# Mutating a minibinder against a calponin-homology domain

The target, an arthropod calponin-homology (CH) domain-containing protein: MHVSGFRKAQLKSRKPFWSFARSIHVIISSPVAKVNLSSPNSIKDMLLKWVKSKTKEYQNISIDNFSSSWANGLAFCALIHHFYPDAFDYFALNPKNRRANFELAFKVAEEKADICPLLEVDDMIMMQNKPDWKCVFTYVQSFYRRFQKVE

The starting design, an 82-residue minibinder: DEEEKKLLLNQLEQVLLLMPERYEEKEEKKKKKDDDDDDDDDEEDFEISDKIFKKVLLKFLKYFAYKFGSDFDFEAFLAFFA

This is the structural model for those sequences.
Amino acid sequence: MHVSGFRKAQLKSRKPFWSFARSIHVIISSPVAKVNLSSPNSIKDMLLKWVKSKTKEYQNISIDNFSSSWANGLAFCALIHHFYPDAFDYFALNPKNRRANFELAFKVAEEKADICPLLEVDDMIMMQNKPDWKCVFTYVQSFYRRFQKVE
Amino acid sequence: DEEEKKLLLNQLEQVLLLMPERYEEKEEKKKKKDDDDDDDDDEEDFEISDKIFKKVLLKFLKYFAYKFGSDFDFEAFLAFFA
């Protein structure tokens, strides 16, 4: 007989999702993982520095945040191009061709790096010049997860 | 493969840290709505952004469940988004 206890009881509670998410966070936290669970701003700053380092030689981008800096799609293109420079000609891209830039970056990331396409092009277009930073941050974390051991 | 799962857990932890901040951000915008400004456009933009983030989160959690197998309770998670 299976008595699989406290996780099922917690998940059956009618708590708001943020309470559920905190419960999962506490359970999967360990002394080793605690360094990676610094304040959200600390993790955000580290990831931003990482992205800047990978894209420092790319024209027509200035990556200062996880919102407006990604609004025309070139930052995504630069990031994936750094790891796959033969996949496309970055220097032929136009900042004004937002839809095409998103389509190219998300397609190449999925096809070459097996990065889950968490962002939809239509959604990025709908958010205009203020994409939700948590959406962009979550997607860029997948790049970090995939490429953190690749120089 | 096991190292990939470890890194995926780390990403999940970082994504979960965003949930309290998103909840607080939502409450602050409701307070602004009481400030006698024309907030209809702001409310619509927040709801669009909120819907898109929930979609992104759901896609990530489905991928996470695929990598970690059957112990993830999608029913509890979907109740949050219903």
């Amino acid at each position: 007989m299976h008595v699989s206890g406290f996780r099922k009881a917690q998940l059956k509670s009618r708590k708001p999702f943020w309470s559920f998410a905190r419960s999962i966070h506490v359970i999967i936290s360990s002394p080793v993982a605690k360094v990676n669970l610094s304040s959200p701003n600390s993790i955000k700053d580290m990831l931003l520095k990482w992205v800047k380092s990978k894209t420092k030689e790319y024209q027509n981008i200035s990556i200062d945040n996880f919102s407006s800096s990604w609004a025309n799609g070139l930052a995504f293109c630069a990031l994936i191009h750094h790891f796959y420079p033969d996949a496309f000609d970055y220097f032929a891209l136009n900042p004004k061709n937002r839809r095409a830039n998103f389509e190219l970056a998300f397609k190449v990331a999925e096809e070459k790096a097996d990065i889950c396409p968490l962002l939809e092009v239509d959604d990025m277009i709908m958010m205009q010049n203020k994409p939700d930073w948590k959406c962009v941050f979550t997607y860029v974390q997948s790049f970090y997860r995939r490429f953190q051991k690749v120089e | 493969d096991e190292e990939e799962k470890k890194l995926l857990l780390n990403q999940l932890e970082q994504v979960l840290l965003l949930m309290p901040e998103r909840y607080e951000e939502k409450e602050e915008k409701k307070k602004k709505k009481d400030d006698d400004d024309d907030d209809d456009d702001d409310e619509e933009d927040f709801e669009i952004s909120d819907k898109i983030f929930k979609k992104v989160l759901l896609k990530f959690l489905k991928y996470f469940a695929y990598k970690f197998g059957s112990d993830f309770d999608f029913e509890a998670f979907l109740a949050f988004f219903a």

Two binder helices cover most of the site. Helix 1 runs along target Trp133, Lys134, Thr138, Gln141 and Arg145, while helix 2 lies over target Leu118, Glu120, Asp123 and Met127. Helix 3 reaches target Phe17. Every structure and binding outcome here comes from a prediction model, not an experiment.

## Step 1: Glu4Asp, Asp45Gln, Ser49Gln

What happens when two acids and a serine change? Binder Glu4 grazes target Arg145, Asp45 has no steady partner, and Ser49 hydrogen-bonds to target Asp132.

Prediction: a gain, and this becomes the running best. Gln45 hydrogen-bonds to the backbone of target Met127 and Lys130. Gln49 also bonds to that lysine's backbone and rests against target Asp132, while Asp4 makes no lasting contact. The glutamines' reach may help, though no mutation is tested alone.

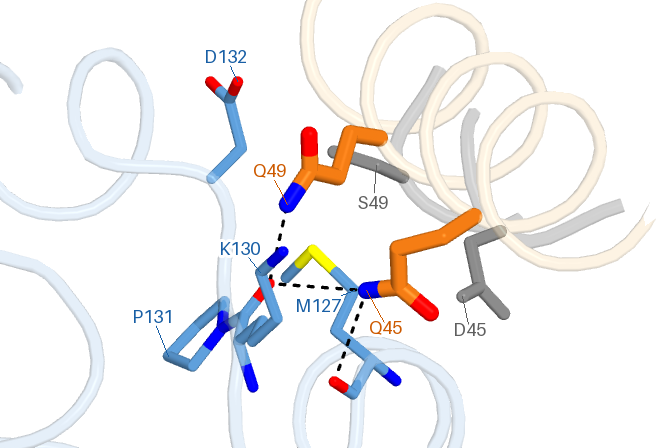
Ser49Gln and Asp45Gln near target Met127, Lys130 and Asp132, with old side chains gray, new ones orange and target residues blue. Only one of the repeated predictions is pictured each time, with dashes for its possible hydrogen bonds; the text counts only contacts that most of the models share.

## Step 2: Arg22Trp, Tyr66Leu, Phe81Tyr

Can an aromatic ring stand in for a charge? Binder Arg22 forms a salt bridge with target Asp132 and lies against the like-charged target Lys134. Tyr66 and Phe81 have no steady partners.

Prediction: no real change, so the running best stays. Trp22 keeps the Lys134 contact without the bridge, and the other two remain unengaged. Binder Glu25 gains a hydrogen bond to target Trp133, which may compensate.

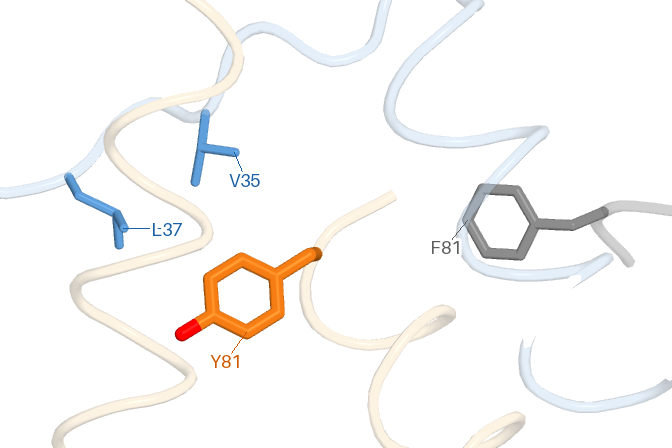
Phe81Tyr near target Val35 and Leu37, with the old binder overlaid on the new pose.

## Step 3: Asn10Phe, Met19Ile, Ala76Gly

Do positions without partners matter? Binder Asn10 and Met19 in helix 1, and Ala76 in helix 3, make no steady target contact.

Prediction: a gain, and all three join the running best. Phe10 packs against target Ile43, while Ile19 and Gly76 still lack partners. As the pose shifts, binder Asp4 forms a salt bridge with target Arg145. Both new contacts suit their surroundings, but the credit cannot be divided.

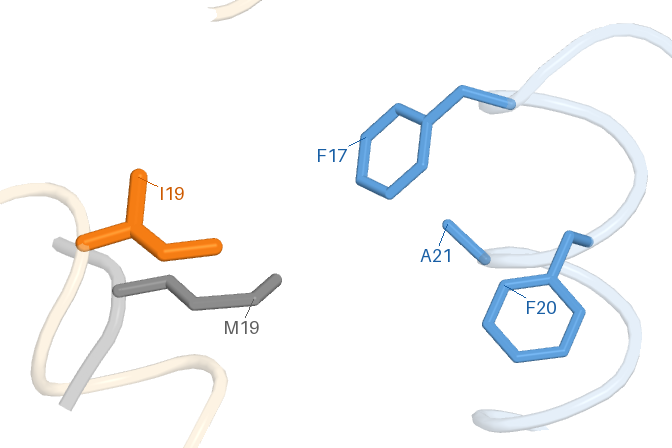
Met19Ile near target Phe17, Phe20 and Ala21.

## Step 4: Asp4Ser, Glu25Asp, Phe60Leu

What do smaller side chains do? Binder Asp4 pairs with target Arg145, Glu25 pairs with target Lys134, and Phe60 rests on target Leu118.

Prediction: a loss, and the mutations are dropped. Both salt bridges disappear, as does the one between binder Arg22 and target Asp132, and Leu60 only brushes the surface. Serine has no charge and aspartate may be too short, so several weakened contacts probably add up.

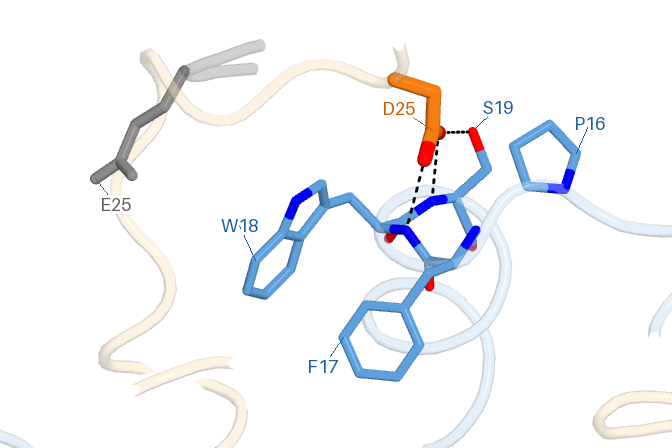
Glu25Asp with target Pro16, Phe17, Trp18 and Ser19, the old binder overlaid on the new pose.

## Step 5: Gln14Leu, Leu17Gln, Ile52Val

Can polar and nonpolar residues trade places? Binder Gln14 touches target Ile43 and Gln141, Leu17 touches target Pro40, and Ile52 touches target Asp123 and Met127.

Prediction: about even, leaving the running best in place. Each replacement keeps its partners, and Val52 adds target Cys135. These spots seem to accept more than one kind of side chain.

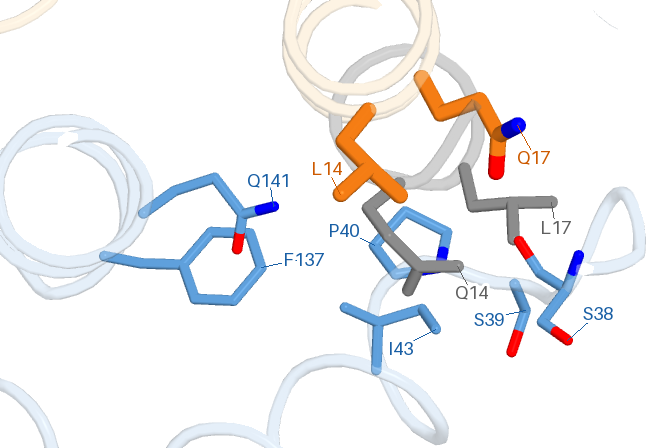
Gln14Leu and Leu17Gln near target Pro40, Ile43, Phe137 and Gln141.

## Step 6: Leu12Phe, Glu24Leu, Ile48Asn

What if helix 1 gets greasier and helix 2 more polar? Binder Leu12 and Glu24 have no steady partners, and Ile48 lies against target Met126.

Prediction: neither gain nor loss, and nothing is kept. Phe12 reaches target Phe20 and Ile24, Asn48 holds on to Met126, and Leu24 finds no partner. Binder Gln45 loses its bond to target Lys130, perhaps offsetting the added packing.

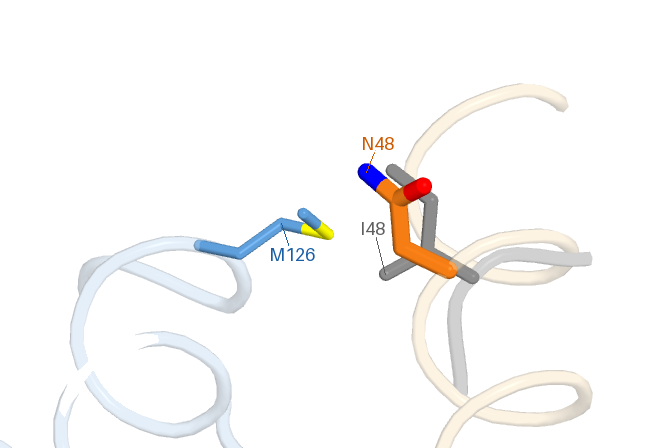
Ile48Asn beside target Met126, with the old binder overlaid on the new pose.

## Step 7: Leu18Ala, Tyr66Phe, Phe74Leu

How does trimming three side chains play out? Binder Leu18 sits against target Trp133 and Lys134. In the running best, Tyr66 touches target Met1, Gly5, Phe6 and Ala9, while Phe74 has no partner.

Prediction: this set brings a loss and is discarded. Ala18 touches only Lys134, Phe66 leaves the target's N-terminal patch, and Leu74 stays unengaged. Alanine probably cannot cover the tryptophan as leucine does, though the other mutations may contribute.

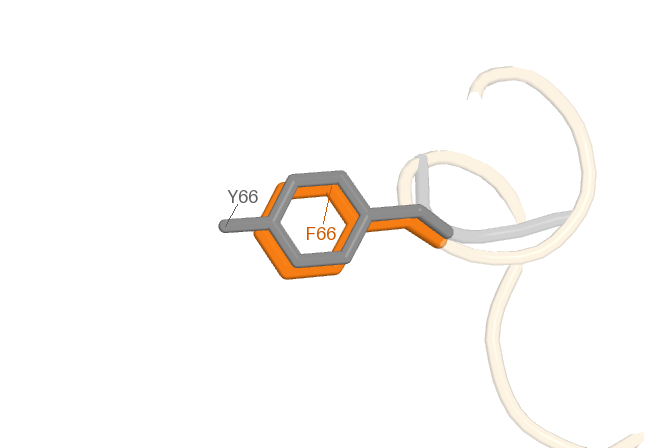
Tyr66Phe, with the old binder overlaid on the new pose and no target residue close enough to draw.

## Step 8: Leu12Phe, Leu17Gln, Ile48Asn

How do three earlier mutations behave together? Binder Leu12 has no partner, Leu17 touches target Pro40, and Ile48 touches target Met126.

Prediction: essentially unchanged, so the running best stands. Gln17 moves to target Leu37 and Asn48 stays on Met126. Phe12 makes no steady contact this time, suggesting its earlier packing depends on the pose.

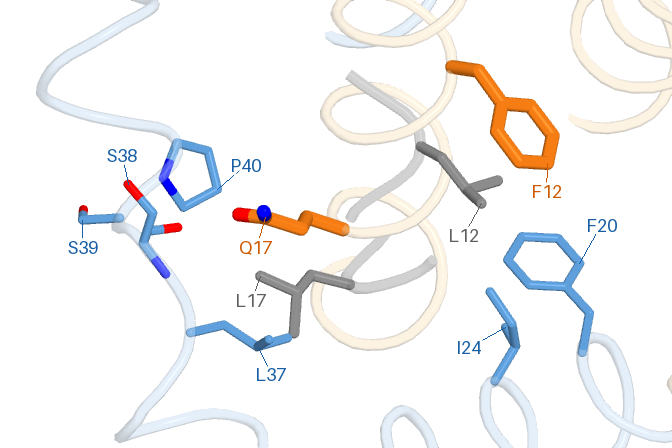
Leu17Gln and Leu12Phe near target Phe20, Ile24, Leu37 and Pro40.

## Step 9: Ile52Val, Phe77Val, Phe80Leu

Does hydrophobic bulk matter here? Binder Ile52 contacts target Asp123 and Met127. In helix 3, Phe77 has no steady partner and Phe80 skims target Trp18.

Prediction: a draw, with nothing carried forward. Val52 keeps both partners, Val77 settles against target Phe20 and Ile24, and Leu80 has no lasting contact. The two rings appear dispensable.

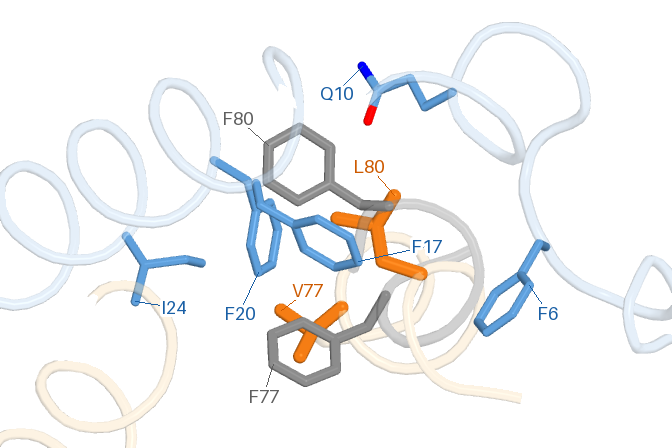
Phe80Leu and Phe77Val near target Phe17, Phe20 and Ile24, with the old binder overlaid on the new pose.

## Step 10: Leu7Gln, Leu18His, Phe53Leu

What follows from changing three hydrophobic contacts? Binder Leu7 lies along target Arg145 and Gln148, Leu18 against target Trp133 and Lys134, and Phe53 against target Lys134 and Cys135.

Prediction: a loss, so the running best is retained. All three keep their partners and His18 adds target Phe137, so their contacts alone don't explain the result. Polar histidine may suit this aromatic patch poorly. Elsewhere, binder Val15, Arg22 and Gln45 each lose a contact.

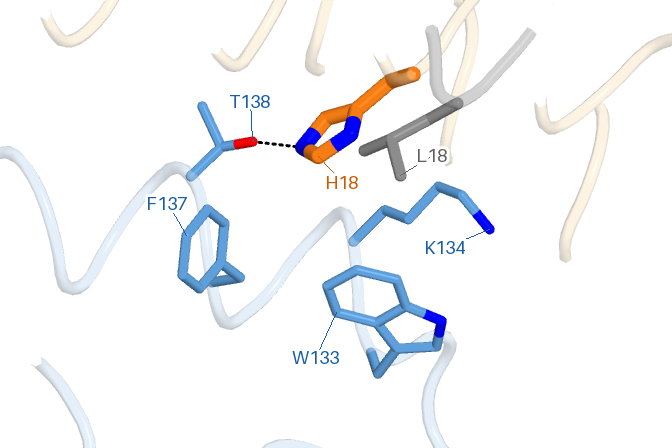
Leu18His among target Trp133, Lys134, Phe137 and Thr138.

## Step 11: Lys62Met, Tyr63Met, Phe72Met

What do three methionines do? Binder Lys62 grazes target Phe6, Tyr63 contacts target Phe6 and Cys116, and Phe72, in a loop, has no partner.

Prediction: no appreciable difference, and none is adopted. Met62 still grazes Phe6, Met63 keeps only Cys116, and Met72 stays unengaged. A flexible nonpolar chain seems adequate at position 63.

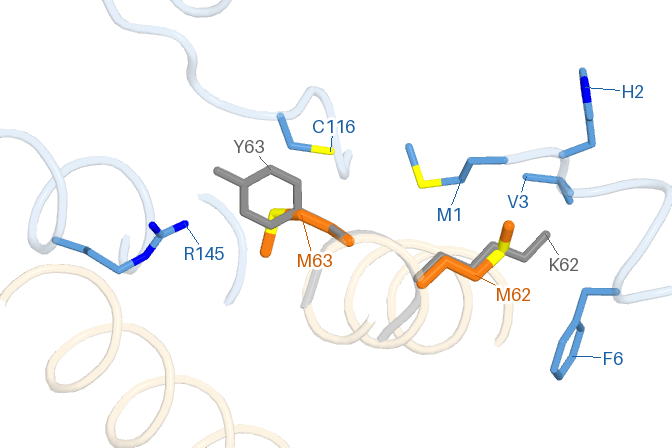
Tyr63Met and Lys62Met near target Phe6, Cys116 and Arg145, with the old binder overlaid on the new pose.

## Step 12: Arg22Glu, Leu61Arg, Lys67His

What happens when charges are rearranged? Binder Arg22 pairs with target Asp132 beside target Lys134. Leu61 rests on target Phe20, and Lys67 on target Met1.

Prediction: a large loss, and the set is rejected. Glu22 bridges to Lys134 but sits near the like-charged Asp132, and binder Glu25 loses its own bridge to that lysine. Arg61 and His67 make no steady contact. Crowded acids and a charge replacing a hydrophobic contact are both plausible causes.

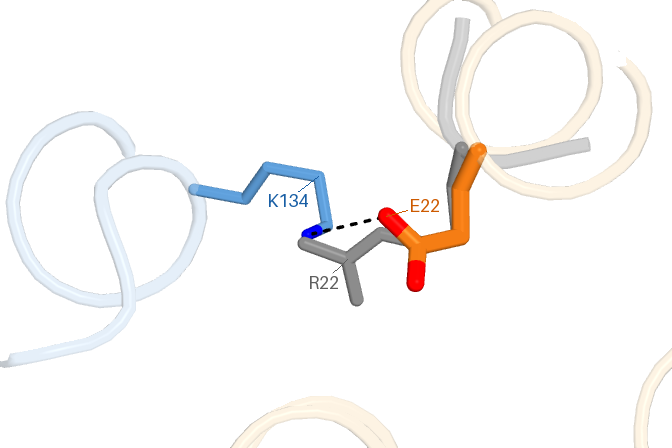
Arg22Glu beside target Lys134, with the old binder overlaid on the new pose.

## Step 13: Ala65Phe, Asp71Trp, Phe72Trp

Can big rings find new partners? Binder Ala65 in helix 2, and Asp71 and Phe72 in the following loop, have no steady target contacts.

Prediction: level with the running best, which stays. None of the new rings engages the target, which probably explains the lack of effect.

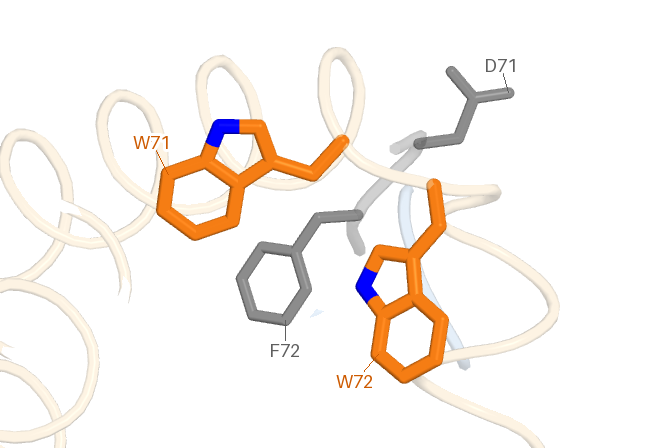
Phe72Trp and Asp71Trp, with the old binder overlaid on the new pose and no target residue near enough to draw.

## Step 14: Gln45Leu, Lys55Arg, Phe77Tyr

Can packing replace hydrogen bonds? Binder Gln45 bonds to the backbone of target Met127 and Lys130, Lys55 bridges target Glu120 and Asp123, and Phe77 has no partner.

Prediction: little changes, and the mutations are set aside. Leu45 packs against the same two residues, Arg55 bridges only Asp123, and Tyr77 touches target Ala21. The hydrogen bonds from position 45 appear replaceable.

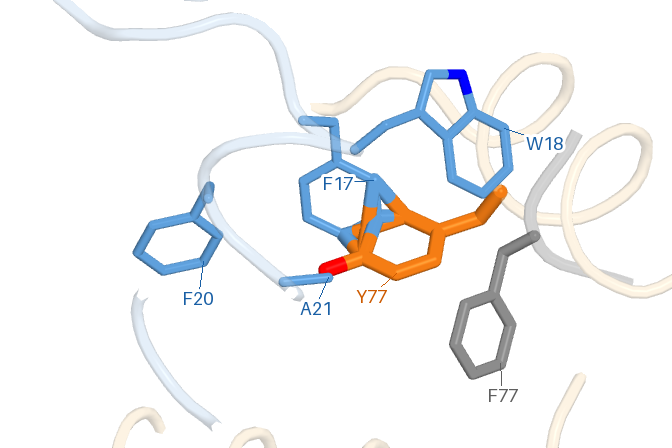
Phe77Tyr near target Phe17, Trp18, Phe20 and Ala21.

## Step 15: Glu13Tyr, Arg22Gln, Glu25Leu

How does helix 1 fare with three fewer charges? Binder Glu13 skims target Ile28 and Leu37, while Arg22 and Glu25 pair with target Asp132 and Lys134, respectively.

Prediction: the result is a loss, and nothing is kept. Tyr13 packs against Leu37 and Gln22 hydrogen-bonds to Lys134, but both salt bridges are gone. Since step 2 tolerates losing the Arg22 bridge, the likelier cost is losing Glu25, or both bridges together.

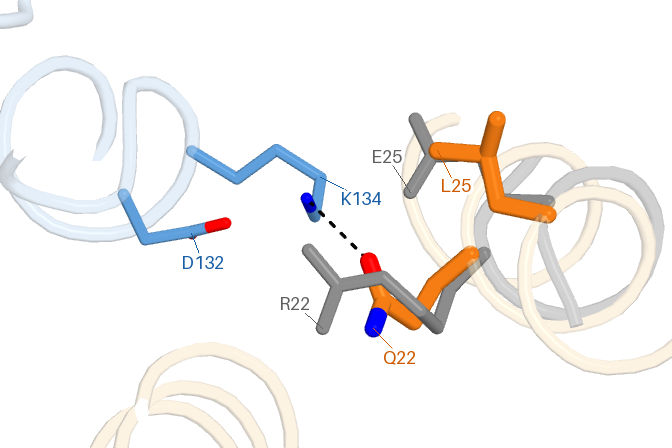
Arg22Gln and Glu25Leu near target Asp132 and Lys134, with the old binder overlaid on the new pose.

## Step 16: Phe10Lys, Tyr66Lys, Phe77Val

What if three aromatic rings go? Binder Phe10 contacts target Ile43, Tyr66 covers target Met1, Gly5, Phe6 and Ala9, and Phe77 has no partner.

Prediction: no net shift, so the running best holds. None of the replacements makes steady contact, though a new bridge from binder Asp42 to target Lys130 may compensate. Neither Phe10 nor Tyr66 looks essential, which points toward Leu18Ala as the cause in step 7.

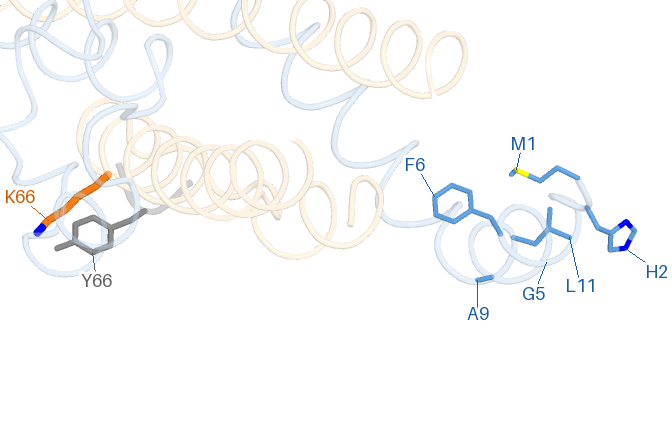
Tyr66Lys near target Met1, Gly5, Phe6 and Ala9.

## Step 17: Asp71Glu, Asp73Phe, Phe77Val

What can the loop and helix 3 contribute? Binder Asp71, Asp73 and Phe77 all lack steady partners.

Prediction: much the same, and the running best remains. Phe73 and Val77 both reach target Phe20, while Glu71 stays unengaged. As in steps 6 and 9, extra packing on this patch brings no overall benefit.

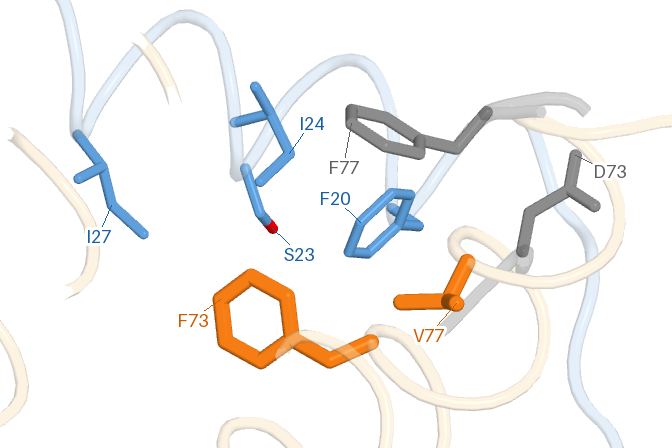
Asp73Phe and Phe77Val near target Phe20, Ile24 and Ile27, with the old binder overlaid on the new pose.

## The overall best design

The best design comes from step 3 and carries Glu4Asp, Asn10Phe, Met19Ile, Asp45Gln, Ser49Gln and Ala76Gly. It shows a large predicted gain over the start, with a confidently modelled interface.

Its sequence: DEEDKKLLLFQLEQVLLLIPERYEEKEEKKKKKDDDDDDDDDEEQFEIQDKIFKKVLLKFLKYFAYKFGSDFDFEGFLAFFA

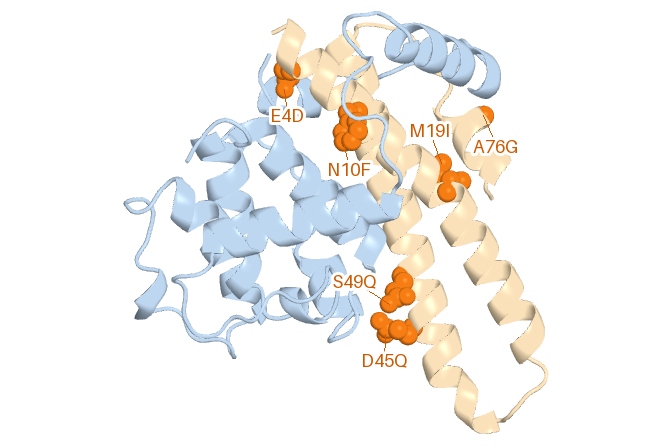
The final complex, with the target pale blue, the binder pale orange and the side chains that differ from the start as orange spheres.

## What this target wants

Because the mutations come in threes and the pose shifts each time, these lessons are inferences. The predictions most clearly favor a good fit around target Asp132, Trp133 and Lys134. That means leucine at binder position 18 and glutamate at 25, with Arg22 as a useful but replaceable partner for Asp132.

The favored design also uses binder Gln11 to hydrogen-bond with target Thr138, Ser142 and Arg145, and Gln45 and Gln49 to reach the backbone around target Lys130, although leucine also serves at 45. Binder Lys55 and Lys59 meet the acidic patch of target Glu120 and Asp123. Hydrophobic residues at binder positions 53, 56, 60 and 61 cover target Cys135, Leu118 and Phe20.

The predictions argue against a small or polar residue at binder position 18, shortening or neutralizing Glu25, and combining an acid at 22 with arginine at 61. Positions 12, 14, 17, 48, 52 and 77 accept the substitutions tried, and added bulk in the loop before helix 3 brings no predicted gain.